# Mutating a minibinder against a bacterial PilZ domain-containing protein

Target, a bacterial PilZ domain-containing protein: MTREIVEKRRFPRHKVYTSGQLEMFDGSFPVSVEELSIEGLKIRSSGSVAPETHVAIRISVGRDIVFHGQVVWVMNMLTGEEHMYQMGLQIDAILDRGKEIIDIAEREILIQDLVVIIKRV

Starting minibinder: SIKLRKKDYPEGLKEEILEDAMSAVMDDLEEQGFTGIADVSYSFQDENGNPVEGVPTEDSELVLPIHVTDAKTGEERNIKAYIPVVIEEQ

Computed backbone of the complex, before any changes:
Amino acid sequence: MTREIVEKRRFPRHKVYTSGQLEMFDGSFPVSVEELSIEGLKIRSSGSVAPETHVAIRISVGRDIVFHGQVVWVMNMLTGEEHMYQMGLQIDAILDRGKEIIDIAEREILIQDLVVIIKRV
Amino acid sequence: SIKLRKKDYPEGLKEEILEDAMSAVMDDLEEQGFTGIADVSYSFQDENGNPVEGVPTEDSELVLPIHVTDAKTGEERNIKAYIPVVIEEQ
Repeated sequence: MTREIVEKRRFPRHKVYTSGQLEMFDGSFPVSVEELSIEGLKIRSSGSVAPETHVAIRISVGRDIVFHGQVVWVMNMLTGEEHMYQMGLQIDAILDRGKEIIDIAEREILIQDLVVIIKRV
Repeated sequence: SIKLRKKDYPEGLKEEILEDAMSAVMDDLEEQGFTGIADVSYSFQDENGNPVEGVPTEDSELVLPIHVTDAKTGEERNIKAYIPVVIEEQ
């Protein structure tokens, strides 16, 4: 019996559609958050940030959740009247109402709770 | 790969399908230790590298230009990712 090792992702990614704010040392701009997981985000915006830049993504859906991470790729979108970008981020910290959530199991619960809240609204 | 069924897309390609495939390529590059910027426009080409306009009618490749950086060394280069497009008659 031959088994291929196909799974590359350690944590599920959830497709969502919610607004957020990308924050940097010297500025911020609105984004749409399109995918969530404990290790990554996928966002869309008319603004973009160069790969390897560290940013925070703030999502406020009844409470304030902040993801700290690094942009790992940028893709200019195919069509539209204005430039639109999709960006992939790797997450290195998650703050729930200002408190950093370190434990992996707690992060998974937080992500699941956040996805539920986003999809209800 | 991108699988297109002529019967399912008589009015053209769904951009979501193309975006998902290109996004997966970017995810794969990151997993290999690269960062990247994809160019604004993809194109299709046939097996001989000739441009294909509109919706592909035969097996082809989506071409995605990417500026990559090796995260460990900082070395930069421009590459093209080739995403197979398989036309299904069903």

All structures and binding outcomes here were computed with a model, and none was measured.

## Trial 1: E30K

E30K reversed the charge of Glu30, which lay in the binder's first helix against target Val72. Predicted affinity fell. The variant had no reliable pose, so the cause is uncertain, but a positive charge may not suit this spot.

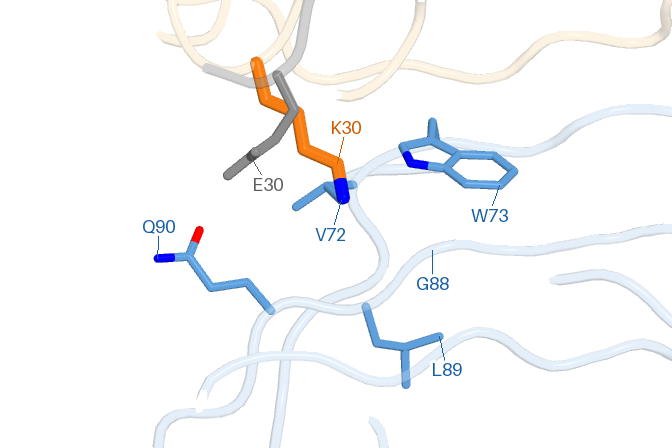
E30K overlaid on the earlier pose near target Val72 and Trp73, with the old side chain gray, the new one orange and target residues blue. Throughout, dashed lines are the polar contacts of just the one model drawn; the text counts only contacts that most of the models share.

## Trial 2: M26V

One helical turn away, binder Met26 rested on target Trp73. M26V was predicted to diminish binding, and the model could not place the variant with confidence. Short, branched valine may lack the reach of methionine, and it also favors helices less.

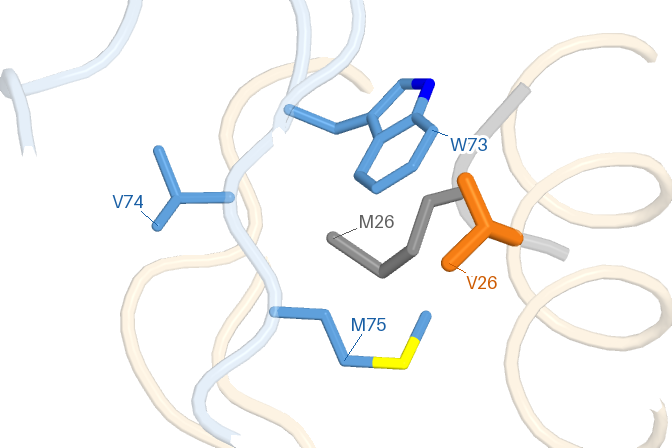
M26V beside target Trp73, Val74 and Met75.

## Trial 3: E19D

E19D shortened the binder's helical Glu19, which formed a salt bridge with target Arg44 and leaned on Met77. The variant was less likely to bind, by the model, and its pose was uncertain. Aspartate keeps the charge but may offer too little nonpolar surface to pack here.

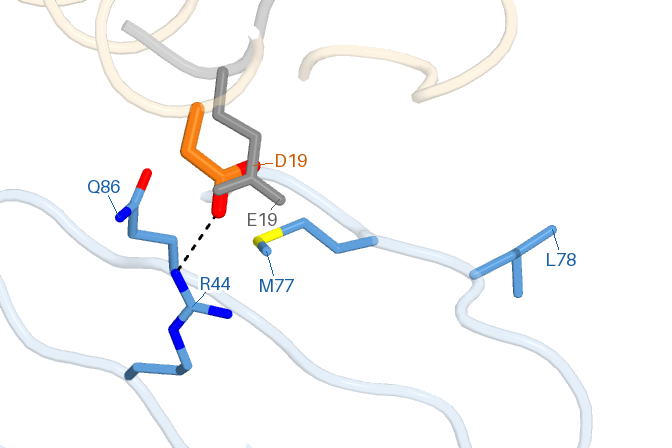
E19D near target Arg44, Met77 and Gln86.

## Trial 4: Y42L

Y42L replaced Tyr42, a binder loop residue with no consistent target contact. Predicted affinity rose sharply, making this the current lead.

Leu42 nestled against target Met77 and Thr79, and its backbone hydrogen-bonded to Leu78. Along the binder helix, Met22 gained contact with target Met77, Met26 with Met75, and Glu30 with Trp73. The benefit may therefore have come from a better seating of the whole binder.

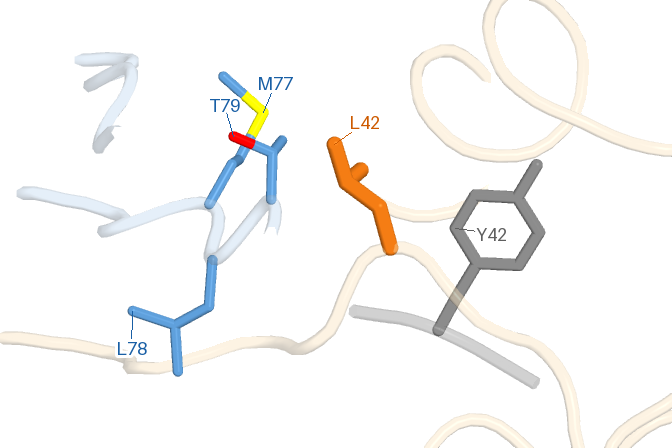
Y42L by target Met77, Leu78 and Thr79, with the old binder overlaid on the new pose.

## Trial 5: S23T + M26L

S23T + M26L changed two helix residues: Ser23, which hydrogen-bonded to target Lys42, and Met26, now lying across target Trp73 and Met75. The pair was predicted to be severely damaging, and no dependable pose emerged. Both mutations add branching that could disturb a close fit, but this trial could not separate their effects.

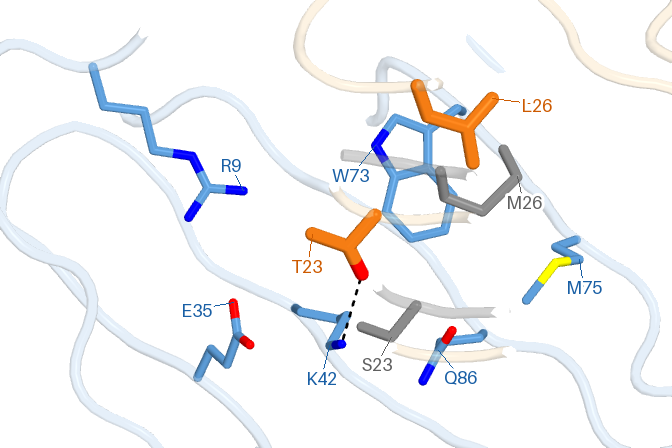
S23T + M26L among target Lys42, Trp73, Met75 and Gln86.

## Trial 6: L42I

L42I exchanged the current lead's Leu42, in contact with target Met77, Leu78 and Thr79, for its isomer. Predicted affinity fell. Ile42 kept only the contact with Met77. Branching right next to the backbone probably made it harder to settle against the target loop.

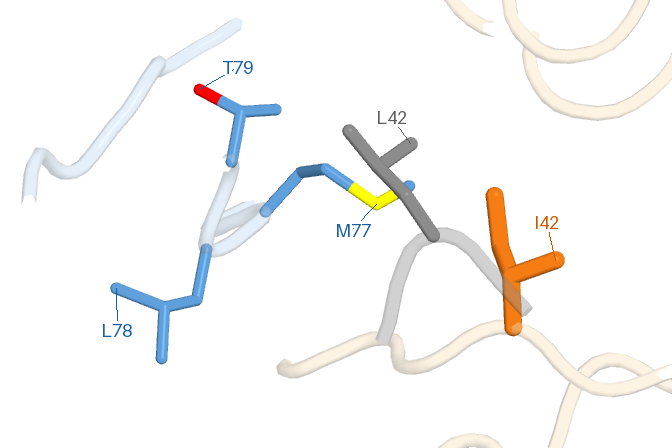
L42I next to target Met77, Leu78 and Thr79.

## Trial 7: F34P

F34P put proline in place of Phe34, a binder loop residue touching target Trp73. By the model, binding became far less likely, and the pose was unresolved. Proline removes the aromatic ring and restricts the backbone, either of which could have been responsible.

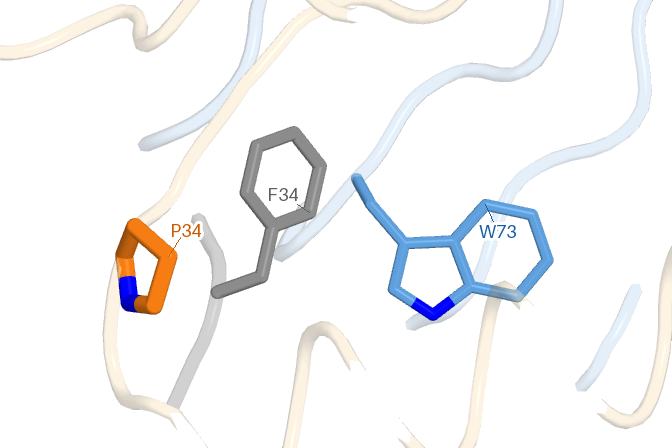
F34P overlaid on the earlier pose beside target Trp73.

## Trial 8: E30M

In the current lead, Glu30 both pressed against target Trp73 and hydrogen-bonded to it. E30M was predicted to diminish binding greatly, leaving no trustworthy pose. Neither methionine nor lysine can accept a hydrogen bond as a carboxylate does, so this position seems to need more than a long side chain.

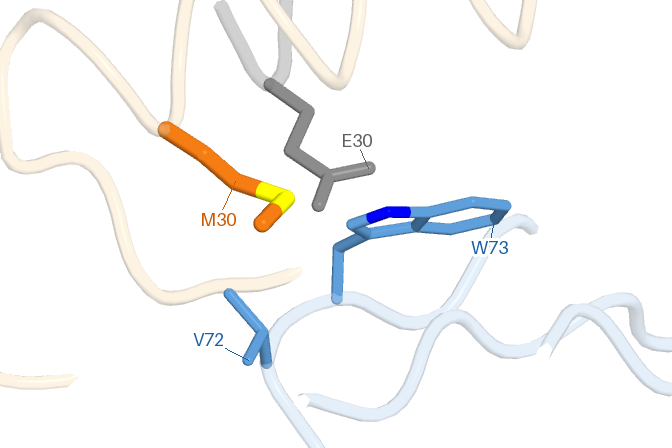
E30M near target Val72 and Trp73.

## Trial 9: D20W

D20W replaced the helix residue Asp20, which had formed a salt bridge with target Lys15 at the start but now only grazed it. Predicted affinity dropped steeply, and the binder's placement became uncertain. So faint a contact does not explain the loss, although tryptophan's bulk or the missing negative charge might.

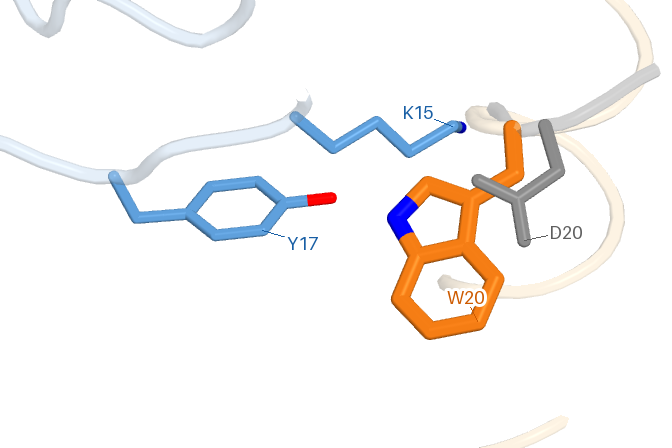
D20W overlaid on the earlier pose near target Lys15 and Tyr17.

## Trial 10: T35R

Binder Thr35 sat in a loop against target Val72. T35R was predicted to boost binding and joined Y42L in the current lead. Arg35 kept the Val72 contact and added a hydrogen bond to target Gln90. Its long stem can probably cover the nonpolar patch while its tip reaches polar groups beyond.

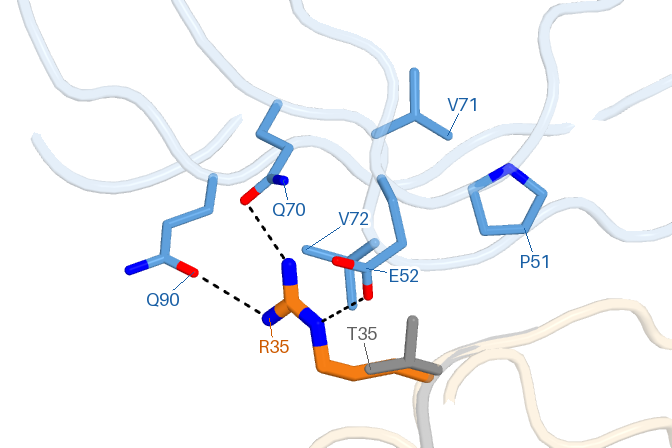
T35R among target Glu52, Gln70, Val72 and Gln90.

## Trial 11: A71V

A71V enlarged Ala71, a binder loop residue touching target Pro51. The mutation was predicted to be tolerated, with essentially no change, and was not carried forward. Val71 reached target Glu52 as well as Pro51, but the extra contact apparently added little.

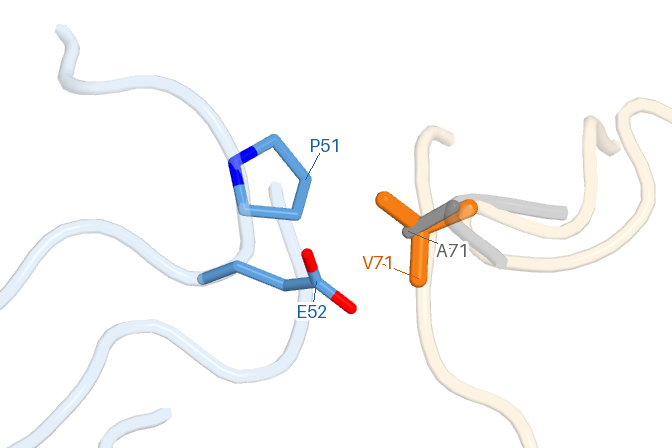
A71V beside target Pro51 and Glu52.

## Trial 12: A38Y

A38Y targeted Ala38 in the binder's second strand. Its backbone hydrogen-bonded to target Val74 and Asn76, and it fitted against Met75. The model rated the variant far less likely to bind and found no convincing pose. A large ring probably cannot fit here without pushing the paired strands apart.

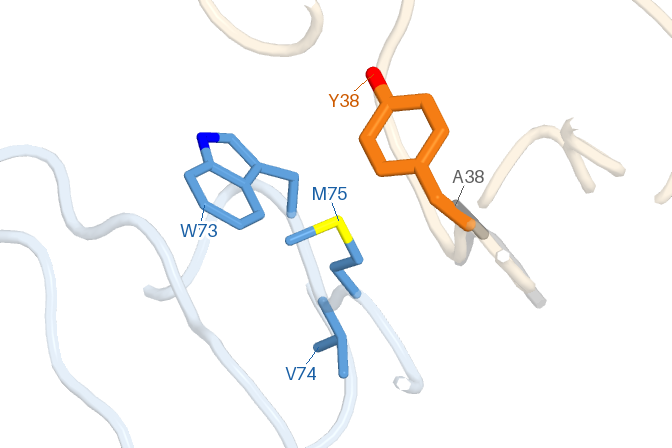
A38Y against target Trp73, Val74 and Met75.

## Trial 13: I37Q + L42Y

I37Q + L42Y replaced the strand residue Ile37, which touched target Pro51, and restored tyrosine in place of Leu42, by now packed only on target Thr79. The combination was predicted to be advantageous and became the current lead, with Arg35 retained.

Gln37 just brushed target Pro51 and Val74, while Tyr42 kept the Thr79 contact. Binder Glu15 gained a salt bridge with target Arg44, and binder Leu18 reached Thr79. However, binder Ala38 lost its packing on Met75, and Glu19 came near the like charge of target Glu34.

Neither mutation can be credited alone. Tyrosine now touched the target where it originally had not, suggesting that the best residue at position 42 depends on the rest of the binder.

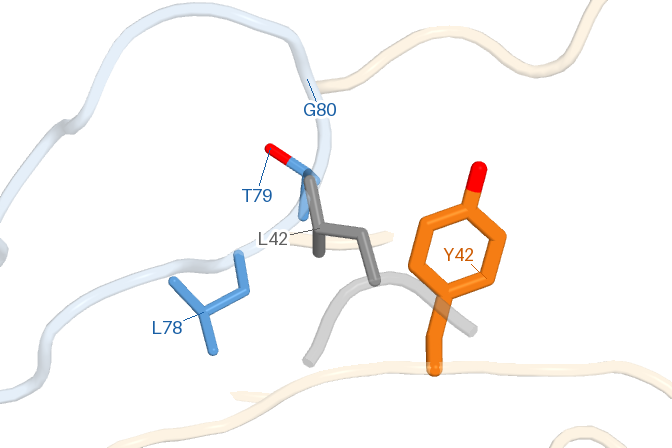
L42Y beside target Leu78, Thr79 and Gly80.

## Trial 14: E19I

E19I removed the charge of binder Glu19, which packed on target Arg44 and Met77, formed a salt bridge with Arg44, hydrogen-bonded to Gln86 and lay close to Glu34. Predicted affinity held about level, and the current lead stayed.

Ile19 preserved only the packing. Relief from Glu34's repulsion may have offset the lost polar bonds. Together with E19D, this suggests that packing matters more here than charge alone.

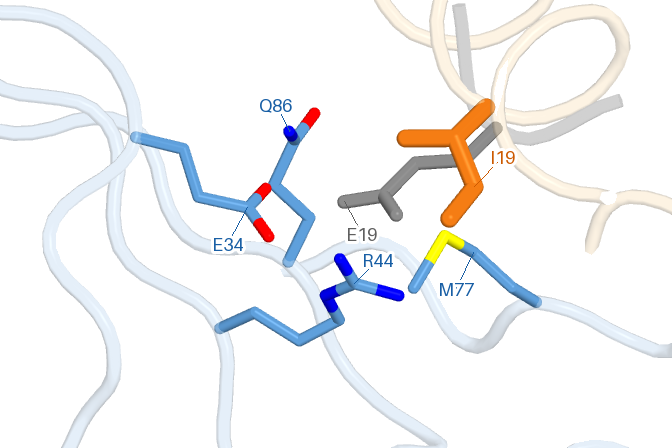
E19I among target Glu34, Arg44, Met77 and Gln86.

## Trial 15: D27A + E31Y

D27A + E31Y removed two acids from the binder helix. Asp27 formed salt bridges with target Arg13 and Lys42, though it lay near Glu35, and Glu31 paired with target Arg10. The double mutation was predicted to diminish binding.

Ala27 made no lasting contact, Tyr31 rested on target Val6, and binder Glu15 lost its bridge to Arg44. The new packing apparently did not repay the lost charge pairs, though each mutation's share is unknown.

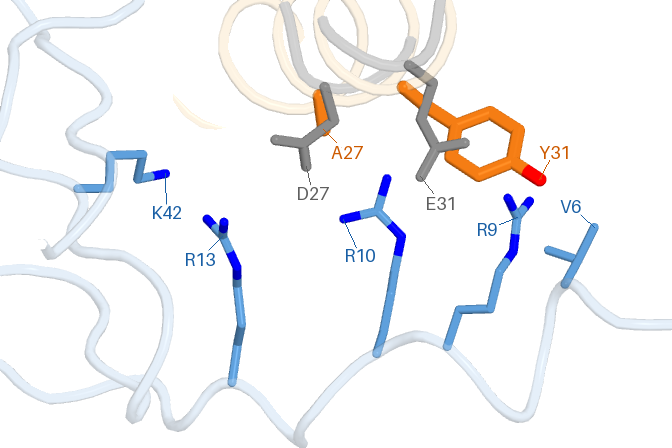
D27A + E31Y near target Val6, Arg10, Arg13 and Lys42.

## Trial 16: M26L

M26L, this time alone, replaced the methionine lying on target Trp73 and Met75. Predicted affinity fell sharply.

Leu26 still touched both residues, so its own contacts do not explain the drop. Elsewhere, binder Glu30 gained a salt bridge with target Arg13 and Ala38 regained Met75, but Leu18 lost Thr79, Glu30 lost Val72, and Ser41 lost Leu78. As with valine, a branched side chain may fit less well than flexible methionine, in this case shifting the binder. M26L might also have accounted for trial 5, leaving the effect of S23T unknown.

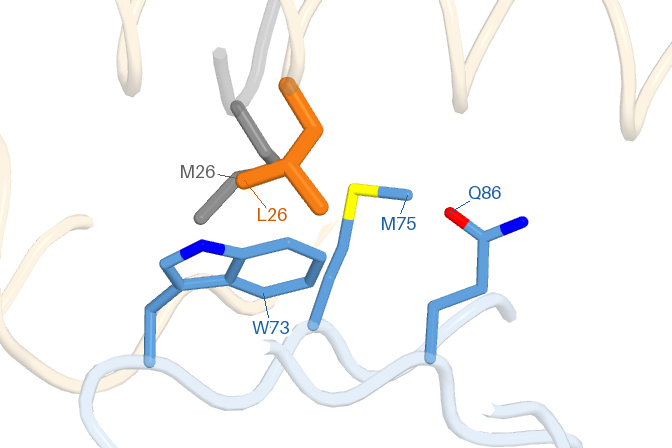
M26L against target Trp73 and Met75.

## The final design

The best design came from trial 13 and differed from the start by T35R + I37Q, with position 42 back to tyrosine. It was predicted to bind far better than the starting design, and its interface was modelled with confidence.

Final sequence: SIKLRKKDYPEGLKEEILEDAMSAVMDDLEEQGFRGQADVSYSFQDENGNPVEGVPTEDSELVLPIHVTDAKTGEERNIKAYIPVVIEEQ

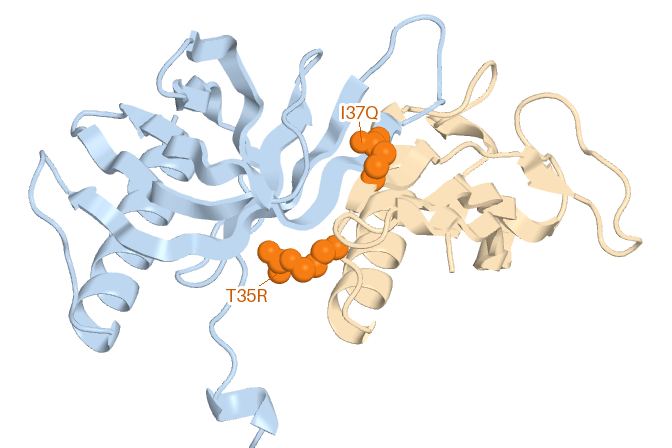
The final complex, with the target pale blue, the binder pale orange and side chains that differ from the start as orange spheres.

## What this target wants from a binder

The predictions favor a binder that pairs a strand with the target's Val72 to Leu78 stretch, here through the backbones of Gly36, Ala38 and Val40, with a small side chain at position 38. Beside that strand, binder Met22, Met26 and Phe34 cover target Trp73, Met75 and Met77. Unbranched methionine is preferred at position 26, as is glutamate at 30, where it hydrogen-bonds to Trp73.

Around this core, the model favors complementary charges. Binder acids at 15, 27 and 31 meet target Arg44, Arg13, Lys42 and Arg10, while Arg35 reaches target Glu52, Gln70 and Gln90. Position 19 accepts glutamate or isoleucine, both able to pack on Arg44 and Met77. Leucine or tyrosine can serve at 42, depending on context.

The predictions argue against bulky aromatics at binder positions 20 and 38, proline at 34, valine or leucine at 26, lysine or methionine at 30, aspartate at 19, isoleucine at 42, and removing the acids at 27 and 31 together.